A binder for this site on the [ribosomal protein bS18]-alanine N-acetyltransferase from Eubacteriales faces a mixed surface. Exposed aromatic and aliphatic side chains lie among charged and polar groups, which are costly to strip of water unless they find new partners.

Target sequence: MVIRKASKEDIEAIYAIEVDSFSVPWSLESITKELENPVAYYLIAEEEGQVLGYAGLWDVVGEGQITNIAVRPSGRRKGIGKQLVDGLIAYGKEKNLEVLILEVRASNTPAINLYTGTGFTDIGRRKNYYTKPTEDAILMAYSIN

Starting 74-residue minibinder: HLSARERAAVYEYFRSYLREFIRFYRLDPELLPDDSDFLAALDTLQRFKDGEDVSVAELERKFAGVIARVRALQ

Predicted starting complex, target first:
Amino acid sequence: MVIRKASKEDIEAIYAIEVDSFSVPWSLESITKELENPVAYYLIAEEEGQVLGYAGLWDVVGEGQITNIAVRPSGRRKGIGKQLVDGLIAYGKEKNLEVLILEVRASNTPAINLYTGTGFTDIGRRKNYYTKPTEDAILMAYSIN
Amino acid sequence: HLSARERAAVYEYFRSYLREFIRFYRLDPELLPDDSDFLAALDTLQRFKDGEDVSVAELERKFAGVIARVRALQ
């Protein structure tokens, strides 16, 4: 299994995972713009030529704002989520970012456990952050500097 | 001329709007169809953080679009 930087050849695979993973998926156009975004950094997880997951962040003046992390169902329980998160942490350290920050649905216990296991800590909660359905977000951070 | 404490306060004020912009963008990119204002604001804030001679007035001008969009969505 390989963790590598996403390229424009990956757009369709990322879109397929978005549609499978989120109630309000990003459009193909938005994914295309995101891969061209100069402050964005995206990784894909690939095995035997098949893209199984992706993750990314924006570098906002030293604050790594994690935008999306998604693993297709067939790739789950293979440690792919952890490898993607570890890849973003490695990038943040290489770029000398101050912190990585993410939001996660309060009900998403598997994701919260994943982030906790990689070294993220709970730093707060935002009421009614998510829609479809309405739900609180847990804010989590990984301190680098 | 701003003190170190004043510069930190100015920095955090403008960075908070970038944080809110990303929040709305993550929820639905179609809420914020033009991110050129964000990229310009981010560049100006980076220059300010790096110690360049960026005035508060320049920050206000470069952030005007970001602030307006964030406030409209809140």

All structures and binding effects described here come from computation, and none has been tested by experiment.

Round 1 applies Y25V+P29N, with no predicted change in binding. In the first helix, valine gives up tyrosine's packing against target Trp26 and its hydrogen bond to Glu34, and only grazes Trp58. The binder shifts, and its loop residue Asn29 hydrogen-bonds to target Val24 and Trp26, possibly in compensation. The starting design stays.

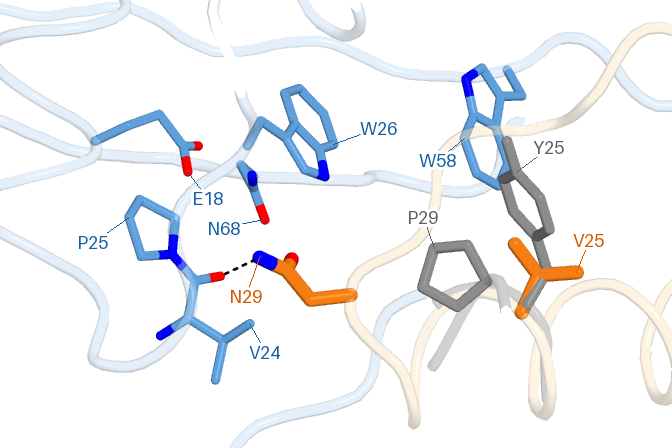
Y25V+P29N near target Val24, Trp26 and Trp58, with the old binder overlaid on the new pose, old side chains gray, new ones orange and target residues blue. Only one of the repeated predictions is pictured each time, with dashes for its possible hydrogen bonds; the text follows the consensus of the predictions, so the two can differ.

In round 2, L18F is predicted to be harmless but is not kept. Both side chains rest against target Val60 from the first helix, suggesting that leucine already covers this nonpolar spot adequately.

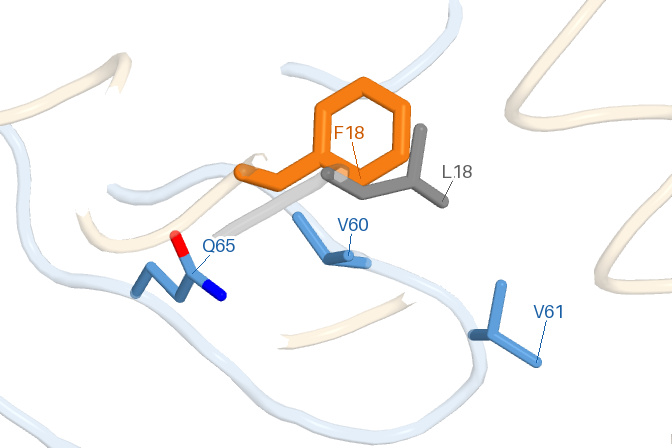
L18F beside target Val60, Val61 and Gln65.

R23V+R26F gives a predicted loss in round 3. Binder Arg23 originally lies against target Tyr129, while Arg26 forms a salt bridge with target Glu103 and hydrogen bonds to the backbone of Ile66 and Thr67. The variant cannot be placed reliably, but neither new side chain could supply such polar bonds, a plausible cause of the loss.

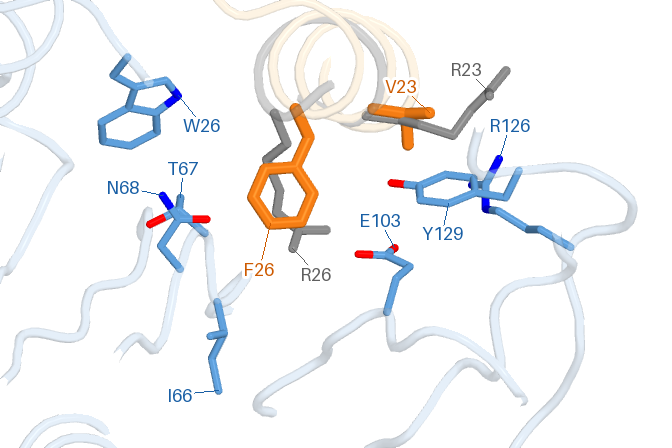
R23V+R26F with target Thr67, Glu103, Arg126 and Tyr129.

Round 4 brings R26K+L42A and a large predicted gain. Binder Lys26 retains the bonds to target Glu103 and the Ile66 backbone and adds a hydrogen bond to Gln65. In the second helix, Ala42 surrenders most of leucine's contact with target Val39, Val60 and Val61. Lysine's compact charged tip may fit the polar pocket better, although the effects of the two swaps cannot be separated. Both are carried forward.

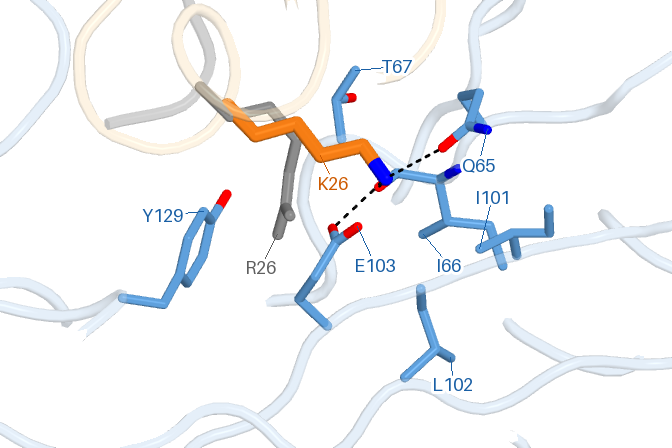
R26K among target Gln65, Ile66, Thr67 and Glu103.

Y25F+K26L, in round 5, is predicted to be very harmful. Phenylalanine still contacts target Trp26 and Trp58 but lacks the hydroxyl that bonds to Glu34. Leucine touches target Thr67 and makes none of lysine's polar bonds. Leaving these polar groups without partners probably contributes, with each swap's share unknown.

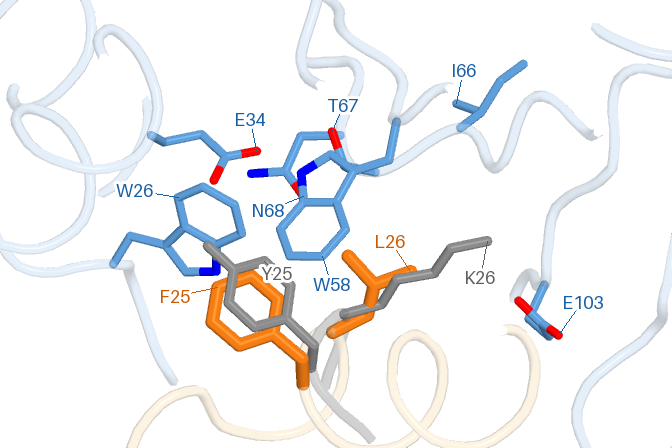
Y25F+K26L with target Trp26, Glu34, Trp58 and Glu103.

For R19K+L45F in round 6, the result is a large predicted loss. The shorter Lys19, in the first helix, scarcely reaches target Glu63, with which arginine forms a salt bridge. Phe45, in the second helix, meets target Val61 as leucine does. Binder Arg15 also loses its bridge to target Glu98, so either swap may unsettle this end of the interface.

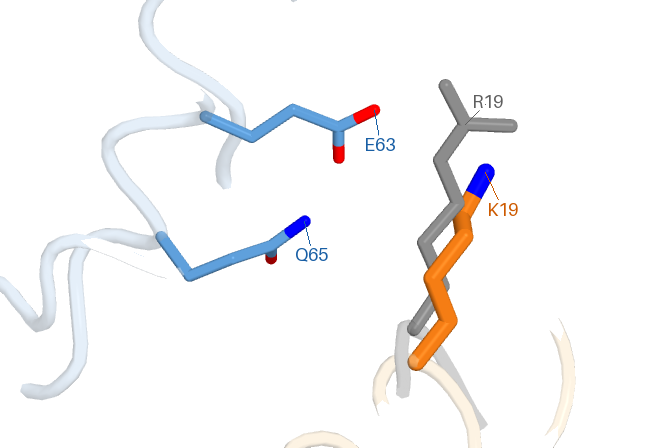
R19K beside target Glu63 and Gln65.

Round 7 tests D35H, which is predicted to be helpful. This second-helix position trades a salt bridge with target Lys33 and a hydrogen bond with Asn37 for packing against Trp58. A ring against the indole may be worth more than polar bonds that compete with water. His35 joins the best design so far.

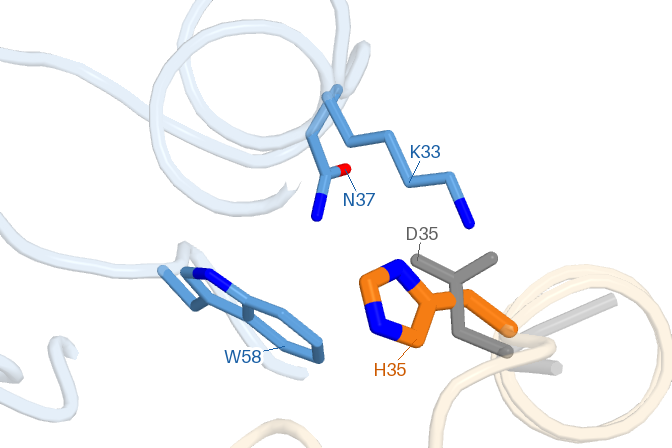
D35H near target Lys33, Asn37 and Trp58.

With L18Y+H35D, round 8 produces a large predicted loss. The swaps replace the leucine on target Val60 and the histidine on target Trp58, and no dependable binding geometry emerges. Undoing the previous gain likely matters. A hydroxyl near Val60 could add a penalty that phenylalanine avoids, but that effect is not isolated.

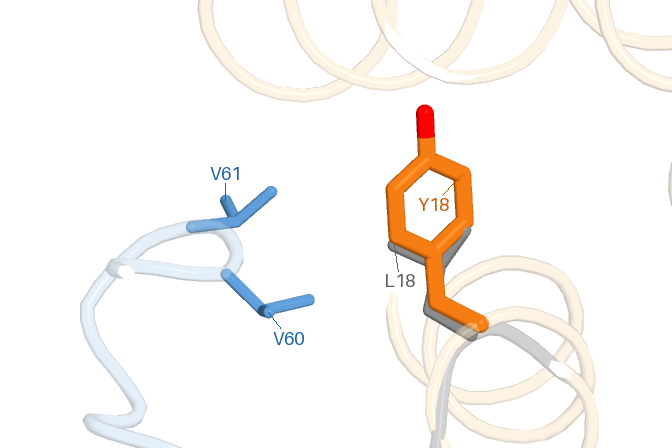
L18Y beside target Val60 and Val61.

E30R leaves predicted binding about level in round 9 and is set aside. This binder loop position exchanges a hydrogen bond to target Ser30 for a glancing contact with Val24, which suggests that the bond contributes little.

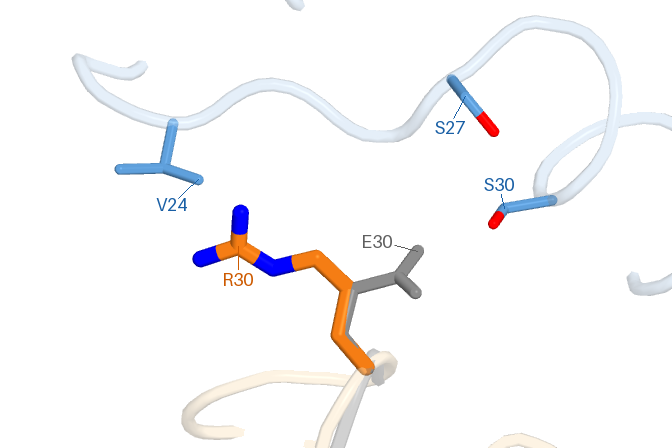
E30R near target Val24, Ser27 and Ser30.

In round 10, A57E is predicted to be harmless. Neither residue makes lasting contact with the target from this position in the third helix, and alanine stays.

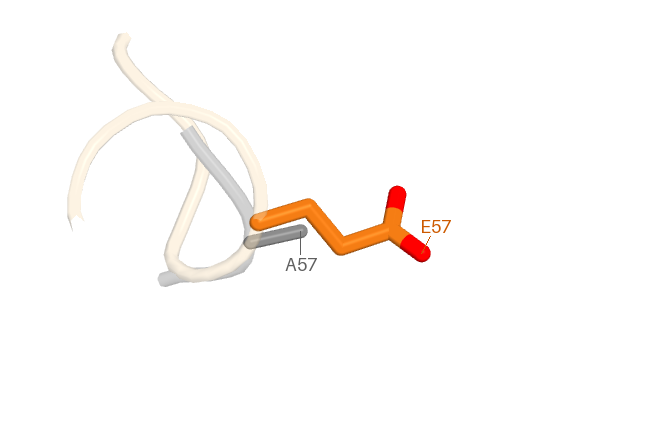
A57E, with no target residue close enough to be drawn.

Round 11 makes the single swap K26Q, at a large predicted loss. Glutamine hydrogen-bonds to the backbone of target Ile66 and Thr67 but cannot form the salt bridge with Glu103. The binder also loses contacts with target Glu98, Tyr129 and Tyr130. Hydrogen bonding alone thus appears insufficient in this pocket, which seems to call for a positive charge.

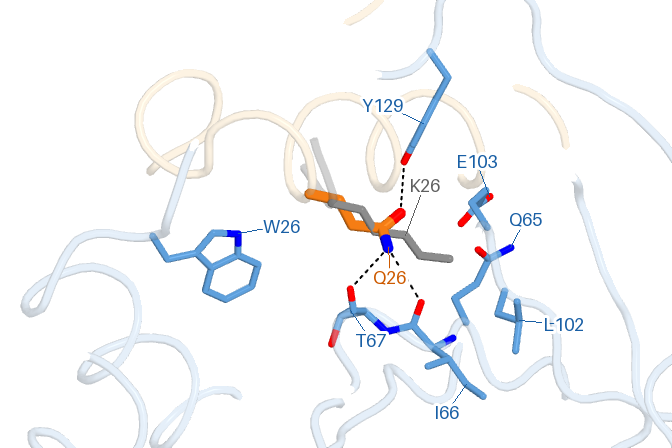
K26Q among target Gln65, Ile66, Thr67 and Glu103.

L27Q, in round 12, makes little predicted difference. At the end of the first helix, leucine lies against target Tyr129 and Tyr130, whereas glutamine contacts Tyr129 and hydrogen-bonds to its backbone. The new bonding may offset the lost packing, and Leu27 is retained.

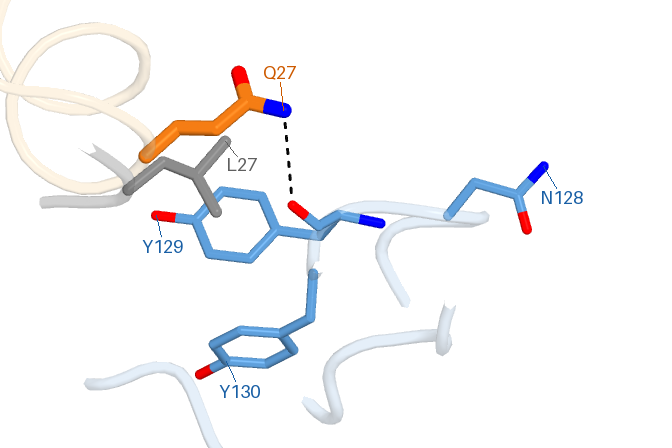
L27Q beside target Asn128, Tyr129 and Tyr130.

The round 13 swap, I22H, is predicted to be neutral. Histidine preserves this first-helix position's packing against target Trp58 and Gln65 and adds hydrogen bonds to Gln65 and Thr67. However, binder Lys26 loses its own bond to Gln65, and Arg23 loses its links to target Glu103 and Tyr129. These changes may cancel, and isoleucine stays.

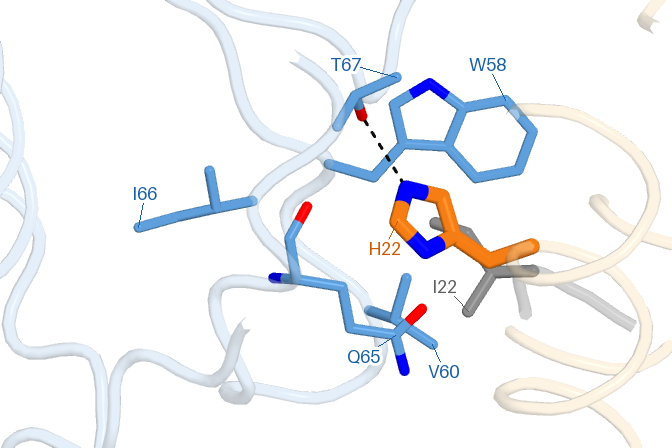
I22H with target Trp58, Gln65 and Thr67.

Round 14 combines Y11L+R19I for a predicted gain. Leu11, early in the first helix, keeps little of tyrosine's contact with target Val61, while binder Arg15 now touches that valine and bonds to its backbone. Ile19 gives up the salt bridge but packs across target Val60, Glu63 and Gln65. Such packing, absent with Lys19, may make the bridge dispensable, though neither swap is tested alone. Both enter the best design so far.

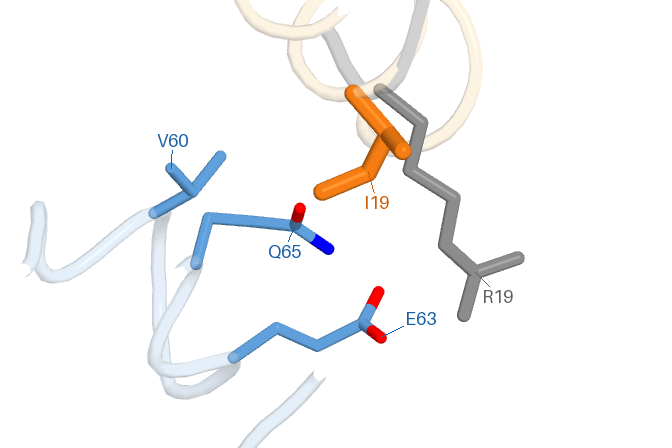
R19I beside target Val60, Glu63 and Gln65.

R23E is predicted to be harmless in round 15 but is not adopted. Binder position 23 sits between target Glu103 and Arg126. Arginine pairs with the first and glutamate with the second, so either charge apparently balances an attraction against a repulsion. The backbone hydrogen bond to target Tyr129 persists.

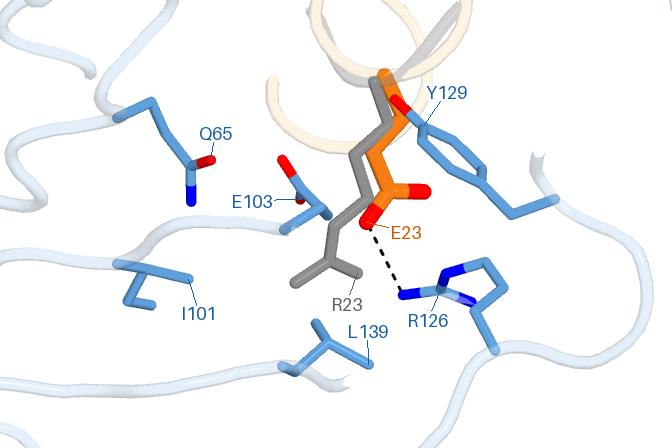
R23E near target Glu103, Arg126 and Tyr129.

In round 16, Y25R+K26I yields a predicted loss. Arg25 forms a salt bridge with target Glu34 and still meets Trp58, but no longer packs against Trp26. Ile26 touches target Thr67 and makes a backbone hydrogen bond to Trp26 while forfeiting lysine's bonds. The missing charge at position 26 is a likely contributor, although Y25R may also matter.

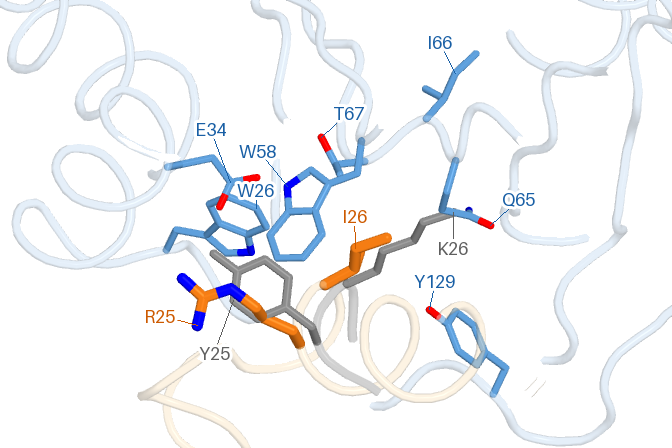
Y25R+K26I with target Trp26, Glu34, Trp58 and Thr67.

The best design overall is that of round 14, which carries Y11L+R19I+R26K+D35H+L42A. It shows a large predicted gain over the start, and its interface is modeled with confidence.

Final sequence: HLSARERAAVLEYFRSYLIEFIRFYKLDPELLPDHSDFLAAADTLQRFKDGEDVSVAELERKFAGVIARVRALQ

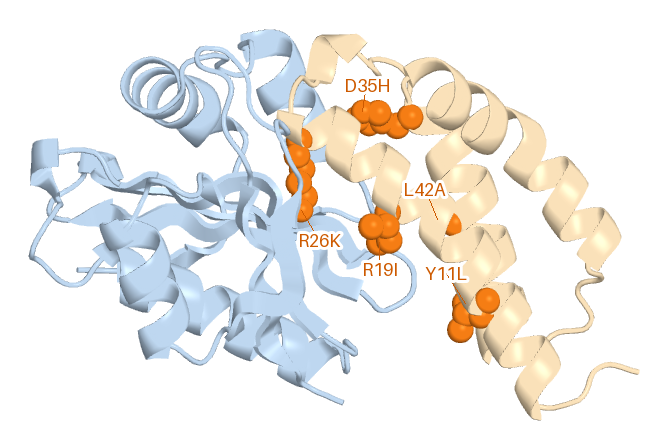
The final complex, with the target pale blue, the binder pale orange and side chains that differ from the start as orange spheres.

The predictions favor a binder whose first helix places lysine at position 26, within reach of target Glu103, Gln65 and the Ile66 backbone. Around it, the preferred design uses nonpolar side chains at positions 18, 19 and 22 to cover target Val60, Trp58 and Gln65, and a tyrosine at 25 to span target Trp26, Trp58 and Glu34. In the second helix, histidine is favored over aspartate at 35, joining binder Phe38 against target Trp58. Binder Leu39 and Leu45 cover target Val39 and Val61, while the positive Arg15 and Lys49 engage target Glu98 and the Val61 backbone.

Binder positions 23, 27, 30 and 57 accept the single swaps tried, as do 18 with phenylalanine and 22 with histidine, all without predicted benefit. The clearest thing to avoid is an uncharged residue at 26, since every variant carrying one is predicted to bind less well. The combinations R19K+L45F and L18Y+H35D are also disfavored.